This site posed a mixed chemical problem: arginines and acidic side chains sat among hydrophobic residues, spread over helices and loops, so a binder had to accommodate both charges and cover nonpolar surface without stranding polar groups. The target was a TrfB transcriptional repressor domain-containing protein from Variovorax, and the binder was an antibody Fv. All structures and binding outcomes here were computed, and none was measured.

Target sequence: MTRSEFNALSKRARLRATLSRDAAYMVLVGGVRPGIAAREVGTTPQALTNTLRKLRDAMKESTAHSRTHAAADHHVGS

Starting Fv: VH: QVQLVQSGAEVKKPGASVKVSCETSGYTFTDHAISWVRQAPGHGLEWMGWIRPDSGNTNYAQKLQGRVTMTTDTSTSTAYMELRSLRSDDTAVYYCARIDSDISEMDYWGQGTLVTVSS VL: DIQMTQSPSSVSASVGDRVTITCRASQGIEDAVAWFQHKPGKAPKLLIYAADDLQSGVPSRFSGSGSGTDFTLTISSLQPEDFATYYCQQRYFGRYTFGQGTRLEIK

The two are predicted to dock like this:
């Protein structure tokens, strides 16, 4: 994913600048292995895994929201 | 009651080494990194590096790479910072601080340890 | 490493004044900034983290702002206990750098 896409996703997930967010950037944008990224910034593998899960949930919510919005525009007709 | 208690003041000669201890209490030692920060007289704060007690993983300031070693003893919840090949400009107050894993910042600090390097 | 440049180096102010201290990062660091208060003979104290979040137990007269490269610490109404040296600090990607400090003195 691109830097811009990560920044937008991070904002949707309401992530503040933390070491685990920095590690998640290294994984999703930089292609770094999660264990290496966590060690580099000084977070734990568990904290990084939790942060990555939040980002993936926000990605699913964003995709579902766009499709739900398109579908929900017809709820006036439902 | 998070508390960080450091070892006492030290006087060293150039070329020697110093090892400062930081005994922690009031939290789970392995949950948070320990950072070391120093302040030379008339100067600002200088970050030296951090260590994660859970893994032993470290990150050192570039200026100190090769002269500093940080370790922990999880059985005593104690962190250590060793600075080798001391010079007069290493005279400073040395602090340990906990990096809170939730905010990634130094929220609790030790009282400081004065290390004086003189001939 | 990322440099943090504070301005001014010192400020003389009276109780009740509004005081503003600025910090500039040598590159974009998003909101990865904290502010610390340091009094002689005491350990530094965390005031602000994530550029604008107030640390627990810190009076609400302290506030932070900024994003990217330019950051500000504001004391809305200076109190006698606020005379200290203030440091900004970045921690982008797990490497920490302090600004050179701003000394706040009573006028």
């Amino acid at each position: 994913m691109t830097r811009s896409e990560f920044n937008a996703l991070s904002k949707r997930a309401r992530l503040r600048a933390t070491l685990s967010r920095d590690a998640a950037y290294m994984v999703l944008v930089g292609g770094v292995r999660p264990g290496i990224a966590a060690r580099e910034v000084g977070t734990t593998p568990q904290a990084l895994t939790n942060t990555l899960r939040k980002l993936r949930d926000a990605m699913k919510e964003s995709t579902a929201h766009s499709r739900t919005h398109a579908a929900a525009d017809h709820h006036v007709g439902s | 009651q998070v508390q960080l208690v450091q070892s006492g003041a030290e006087v060293k000669k150039p070329g020697a080494s110093v090892k400062v201890s930081c005994e922690t209490s009031g939290y789970t030692f392995t949950d948070h990194a320990i950072s070391w920060v120093r302040q030379a007289p008339g100067h600002g704060l200088e970050w030296m590096g951090w260590i994660r007690p859970d893994s032993g993983n470290t990150n050192y300031a570039q200026k100190l790479q090769g002269r500093v070693t940080m370790t922990t003893d999880t059985s005593t919840s104690t962190a250590y910072m060793e600075l080798r090949s001391l010079r007069s400009d290493d005279t400073a107050v040395y602090y340990c601080a906990r990096i809170d894993s939730d905010i990634s910042e130094m929220d609790y600090w030790g009282q400081g340890t004065l290390v004086t390097v003189s001939s | 490493d990322i440099q943090m440049t504070q301005s001014p180096s010192s400020v003389s102010a009276s109780v009740g004044d509004r005081v503003t201290i600025t910090c500039r990062a040598s590159q974009g660091i998003e909101d990865a900034v904290a502010w610390f208060q340091h009094k002689p003979g005491k350990a530094p104290k965390l005031l602000i983290y994530a550029a604008d979040d107030l640390q627990s137990g810190v009076p609400s007269r302290f506030s932070g702002s900024g994003s990217g490269t330019d950051f500000t610490l504001t004391i809305s109404s200076l109190q006698p206990e606020d005379f200290a040296t203030y440091y900004c600090q970045q921690r982008y990607f797990g490497r920490y750098t302090f600004g050179q400090g701003t000394r706040l003195e009573i006028k």

Numbering is sequential along each chain, so it may differ from standard antibody schemes.

In the starting model, heavy CDR-H2 lay against target R39 and the stretch from V41 to T43, while heavy S104 in CDR-H3 met target L19. Light E30, D31, D52 and D53 formed salt bridges with target R16 or R21. In CDR-L3, light R91 paired with target D22, and light F93 covered the same helix. Each variant was built on the best design so far, the incumbent, and compared with it.

The first variant combined heavy R52S with light G94F. The arginine had hydrogen-bonded to the backbone of target G42 and rested against T43, while the CDR-L3 glycine had grazed target L19, D22 and V41. The variant looked like a far worse binder in the prediction. No reliable pose emerged. A phenyl ring may not have fitted where glycine had sat, though the arginine was lost too.

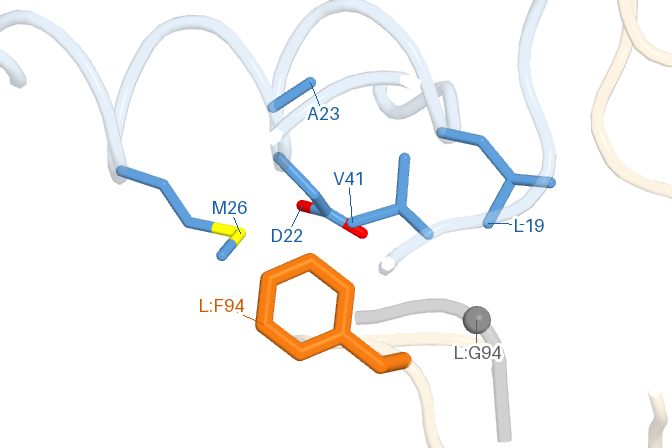
Light G94F by target L19, D22, A23, M26 and V41, with the old side chain gray, the new one orange and target residues blue. The close-ups each come from a single predicted structure, whose polar contacts are dashed; the text follows the consensus of the predictions, so the two can differ.

Next came heavy D54E, at a CDR-H2 residue that had brushed target T44, with light G94A. With both substitutions, the complex was expected to be far less stable, and its geometry was uncertain. Since the acidic swap was conservative and peripheral, I suspected that even a methyl group at light 94 was costly, through crowding or lost backbone freedom.

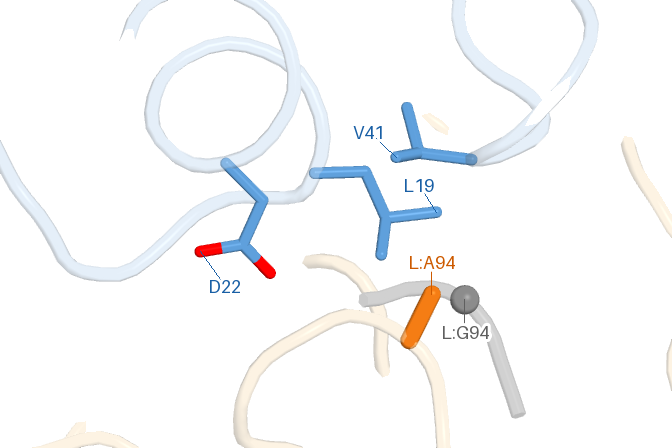
Light G94A beside target L19, D22 and V41.

Heavy S104I was paired with light F93Y. The serine had hydrogen-bonded to the backbone of target L19; the phenylalanine had covered target D22, Y25 and M26, with its own backbone bonded to D22. The pair left the Fv a much weaker predicted binder, with no dependable pose. Isoleucine removed a hydroxyl and tyrosine added one near nonpolar surface, and either could have hurt.

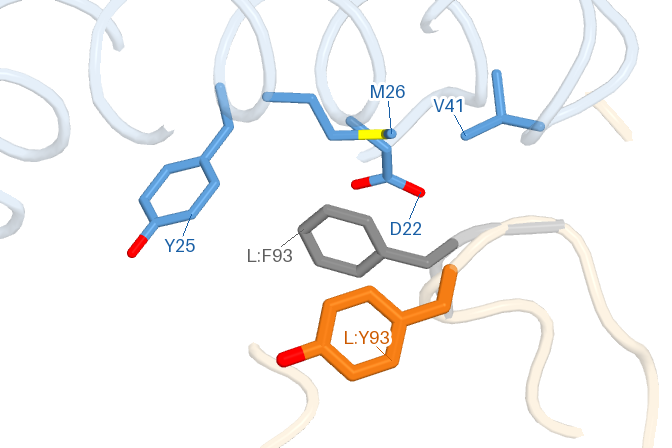
Light F93Y, laid onto the earlier pose, with target D22, Y25, M26 and V41.

Heavy R52L and heavy S104P replaced the side chains bonded to the backbone at target G42 and L19, respectively. Carrying them, the Fv was predicted to bind worse than the incumbent. Leucine and proline still touched those residues, but without hydrogen bonds, and light R91 lost its salt bridge to target D22. A new bond from heavy N59 to the backbone of target E40 apparently did not compensate.

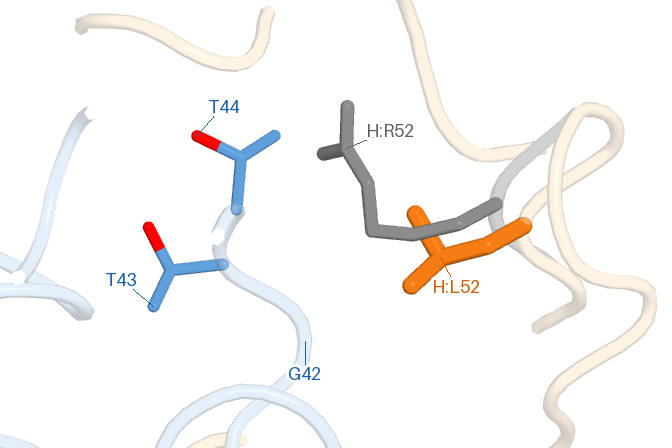
Heavy R52L near target G42, T43 and T44.

Light F93L was tried alone, swapping the ring over target D22, Y25 and M26 for an aliphatic side chain. Predicted affinity rose, and this became the incumbent. Leucine kept the backbone bond to D22 and the contact with M26, but let go of Y25. Heavy N59 bonded to the backbone of target E40 and heavy S104 reached target T18, while light D53 lost its salt bridge to target R16. The smaller hydrophobe plausibly let the Fv seat better.

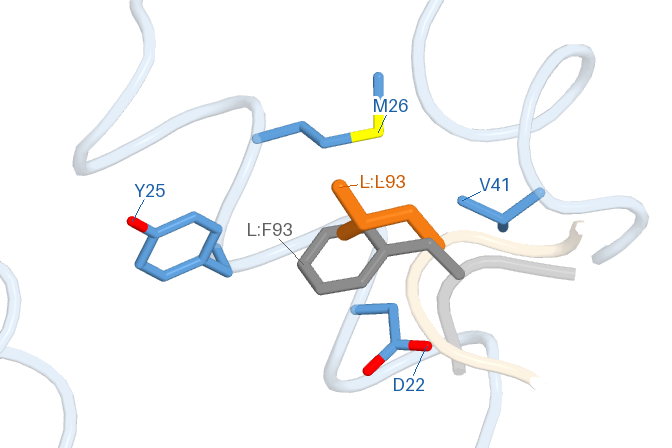
Light F93L with target D22, Y25, M26 and V41.

Heavy W50N came with light D31I. The tryptophan had lain across target E40, V41 and G42, and the aspartate had paired with target R21. The short version: likely much worse binding. Asparagine made no lasting contact, isoleucine touched target A17 instead of R21, and light Y92 lost a hydrogen bond to target R3. Losing the broad indole surface seemed the likeliest cost, although it was not isolated.

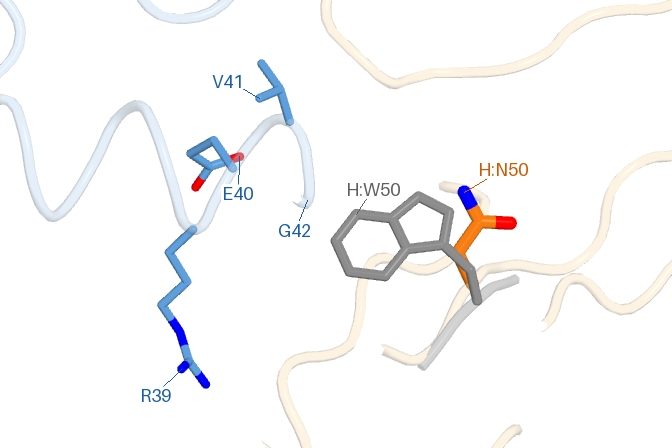
Heavy W50N opposite target R39, E40, V41 and G42.

Heavy W50D and heavy N57E changed that same tryptophan and a CDR-H2 asparagine resting against target R39. This variant looked like a far worse binder in the model and could not be placed reliably. Glutamate might have suited R39, but the pair probably sacrificed too much packing while bringing negative charge near target E40.

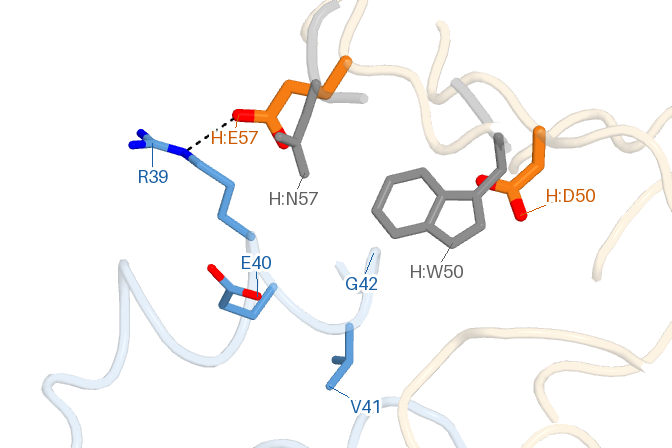
Heavy W50D and N57E with target R39, E40, V41 and G42.

Heavy A33L enlarged a CDR-H1 residue that had no persistent contact with the target. With this substitution, the complex was expected to be less stable. Leucine reached target G42 and light D53 regained target R16, but heavy R52 stopped packing against G42 and light L93 left target M26. In these surroundings, the added bulk seemed to displace useful contacts.

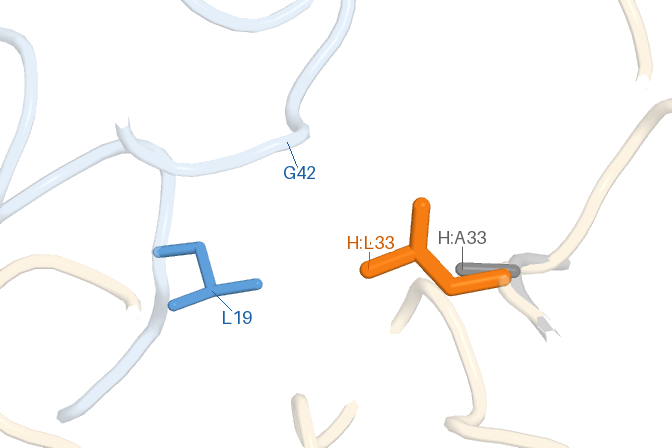
Heavy A33L near target L19 and G42.

Light Y92M and light Y96F altered CDR-L3, where Y92 had hydrogen-bonded to target R3 and Y96 had skimmed target L19. Together they left the Fv a far weaker predicted binder. Methionine only grazed target D22, and phenylalanine had no consistent contact. Both hydroxyls were gone; the one at light 96 might have supported the loop's shape, but the contacts did not settle the cause.

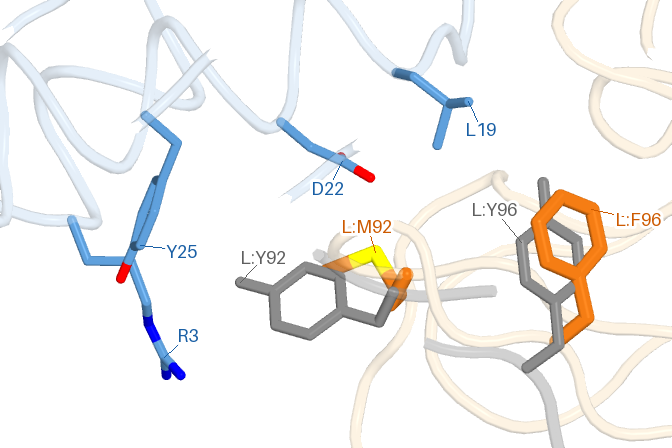
Light Y92M and Y96F with target R3, L19, D22 and Y25.

Heavy A33L returned alongside heavy D100L in CDR-H3. Neither original residue had kept contact with the target. Carrying both, the Fv was predicted to bind better, and the pair joined light F93L in the incumbent. Heavy L33 now touched target L19 as well as G42. Heavy S101 formed a backbone-to-backbone hydrogen bond with target L19, and heavy S104 traded packing for an added bond to the backbone of target A17.

Because A33L alone had lost against the same incumbent, D100L made the difference in this pairing. Heavy L100 itself stayed off the target, so it probably acted by reshaping CDR-H3 or its packing.

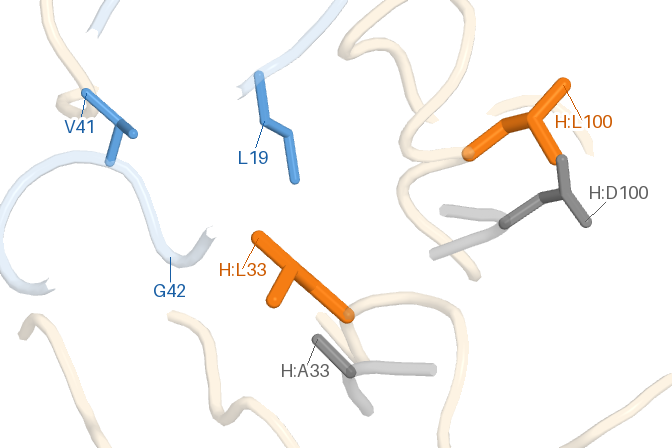
Heavy A33L and D100L with target L19, V41 and G42.

Light D31E lengthened the acid paired with target R21, and light G94F replaced the glycine now skimming target E40 and V41. Predicted affinity fell sharply, with no trustworthy pose. Replacing this glycine had now gone badly with different partner substitutions, which suggested that the position tolerated no side chain.

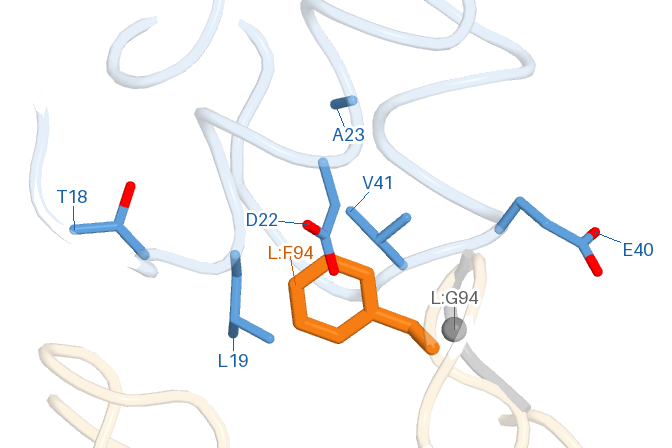
Light G94F, laid onto the earlier pose, among target T18, L19, D22, A23, E40 and V41.

Heavy S104D changed only the serine bonded to the backbone of target A17 and L19. In short: likely much worse binding. Aspartate kept a bond to L19 and touched target T18, but heavy L33 and S101 both lost L19, and several light-chain gains did not make up for it. A carboxylate was probably expensive to bury here and, unlike serine, could not donate a hydrogen bond to a carbonyl.

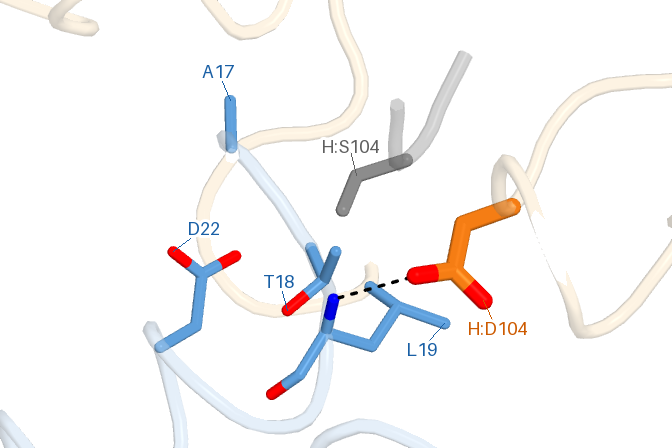
Heavy S104D with target A17, T18, L19 and D22.

Heavy N57S shortened the asparagine that lay against target R39 and hydrogen-bonded to its backbone. The variant looked like a far worse binder in the prediction, and its pose was unresolved. Serine was presumably too short to do the amide's job.

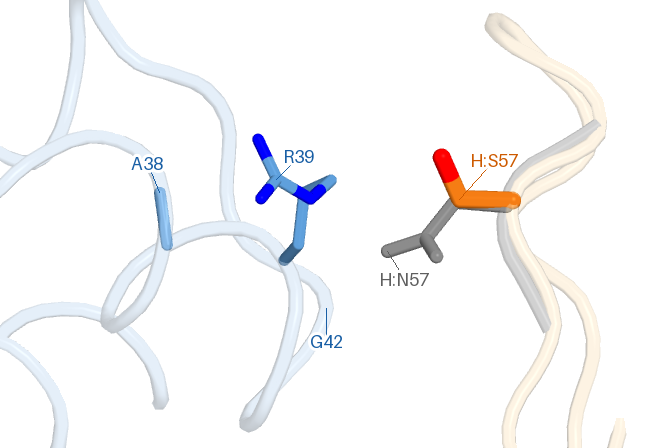
Heavy N57S, laid onto the earlier pose, by target A38, R39 and G42.

Light D31R reversed the charge facing target R21, while light Y92Q replaced a tyrosine now hydrogen-bonded to target Y25. With both, the complex was expected to be about as stable as before, so the incumbent stayed. Neither new residue held a contact, and light L93 lost target Y25. Those interactions seemed dispensable, which shifted suspicion for the earlier losses toward heavy W50N and light Y96F.

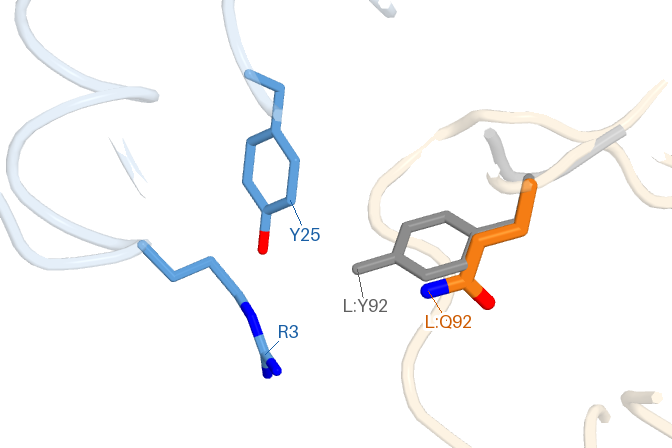
Light Y92Q near target R3 and Y25.

Light L93V and light Y96I replaced the leucine against target Y25 and M26 and the tyrosine at the edge of target L19. They left the Fv a much weaker predicted binder, without a credible pose. Valine may have lacked leucine's reach, or the loop may have needed its tyrosine.

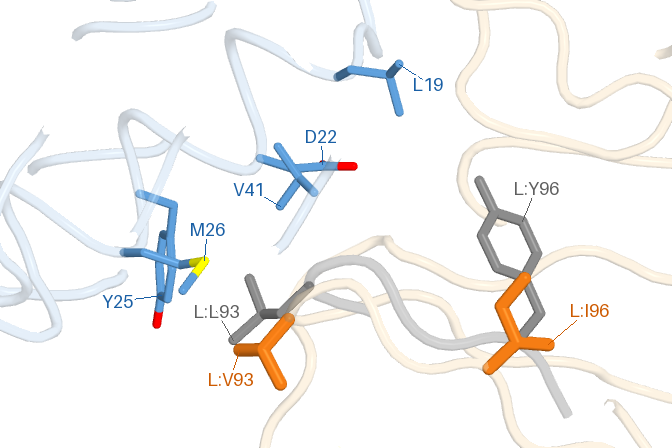
Light L93V and Y96I with target L19, D22, Y25, M26 and V41.

Light I29N changed a CDR-L1 residue with no regular target contact, and light Y92D replaced the tyrosine bonded to target Y25. Carrying both, the Fv was predicted to bind better and became the incumbent. Asparagine stayed off the target, and aspartate merely brushed target D22. Light E30 reached target N7 and heavy S104 settled against target T18 and L19, while heavy L33 and S101 lost L19. These exchanges did not clearly explain the gain or assign it to either substitution.

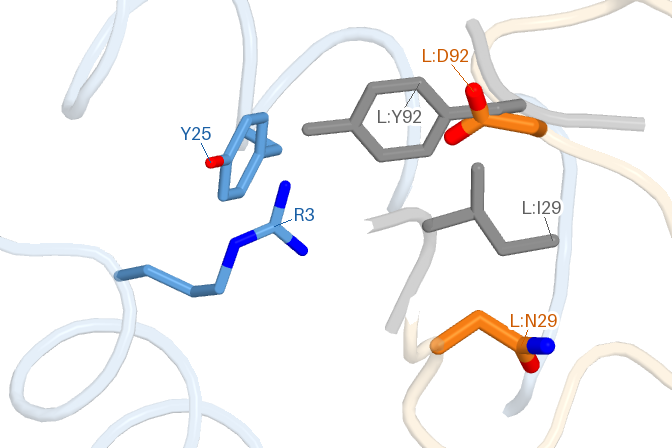
Light Y92D and I29N with target R3 and Y25.

Heavy R52E was combined with light G28T. The arginine had bonded to the backbone of target G42, and the CDR-L1 glycine had just reached target R3. Predicted affinity stayed about level, and the incumbent was kept. Glutamate only grazed target T43, while the threonine's backbone hydrogen-bonded to R3. Either the changes offset each other or neither mattered much.

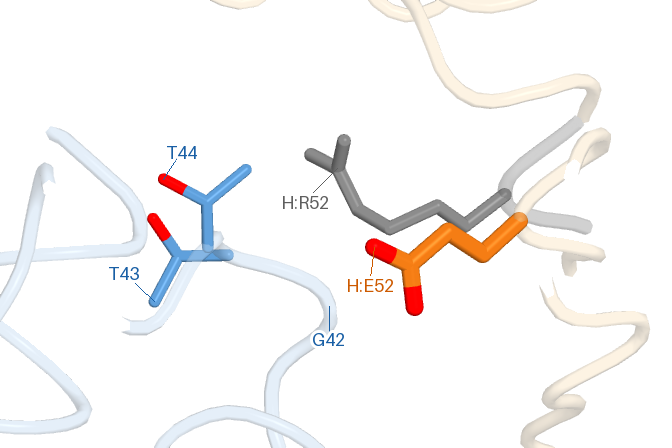
Heavy R52E near target G42, T43 and T44.

The best design overall carried heavy A33L and D100L with light I29N, Y92D and F93L. It was predicted to bind far better than the start, with a confidently modelled interface.

Final Fv: VH: QVQLVQSGAEVKKPGASVKVSCETSGYTFTDHLISWVRQAPGHGLEWMGWIRPDSGNTNYAQKLQGRVTMTTDTSTSTAYMELRSLRSDDTAVYYCARILSDISEMDYWGQGTLVTVSS VL: DIQMTQSPSSVSASVGDRVTITCRASQGNEDAVAWFQHKPGKAPKLLIYAADDLQSGVPSRFSGSGSGTDFTLTISSLQPEDFATYYCQQRDLGRYTFGQGTRLEIK

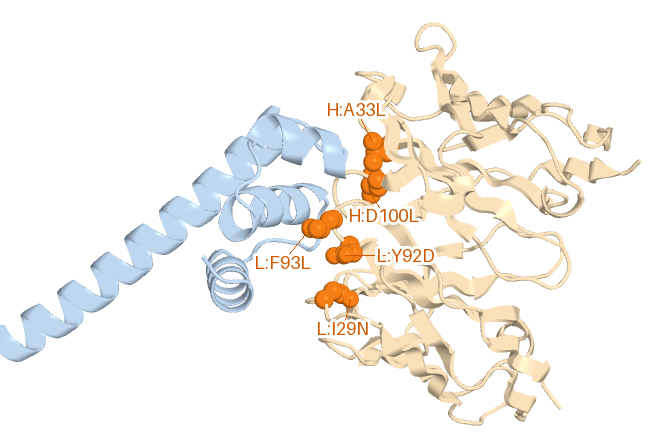
The final complex, with the target pale blue, the binder pale orange and side chains changed from the start as orange spheres.

For this target, the predictions favored a broad aromatic at heavy 50 over target E40 to G42, asparagine at heavy 57 for the backbone of target R39, and a small neutral hydrogen-bond donor at heavy 104 beside target L19. Along the helix bearing target D22 and Y25, they favored leucine at light 93, glycine at light 94 and, less certainly, tyrosine at light 96. Light R91 paired with target D22 and light E30 with target R21 in the final model, but neither was varied. Heavy 52 and light 31 and 92 appeared more flexible, and leucine at heavy 33 helped only in company with leucine at heavy 100.

The predictions argued against an acid at heavy 104, shortening heavy 57 and, on evidence from paired substitutions only, small polar residues at heavy 50 or any side chain at light 94.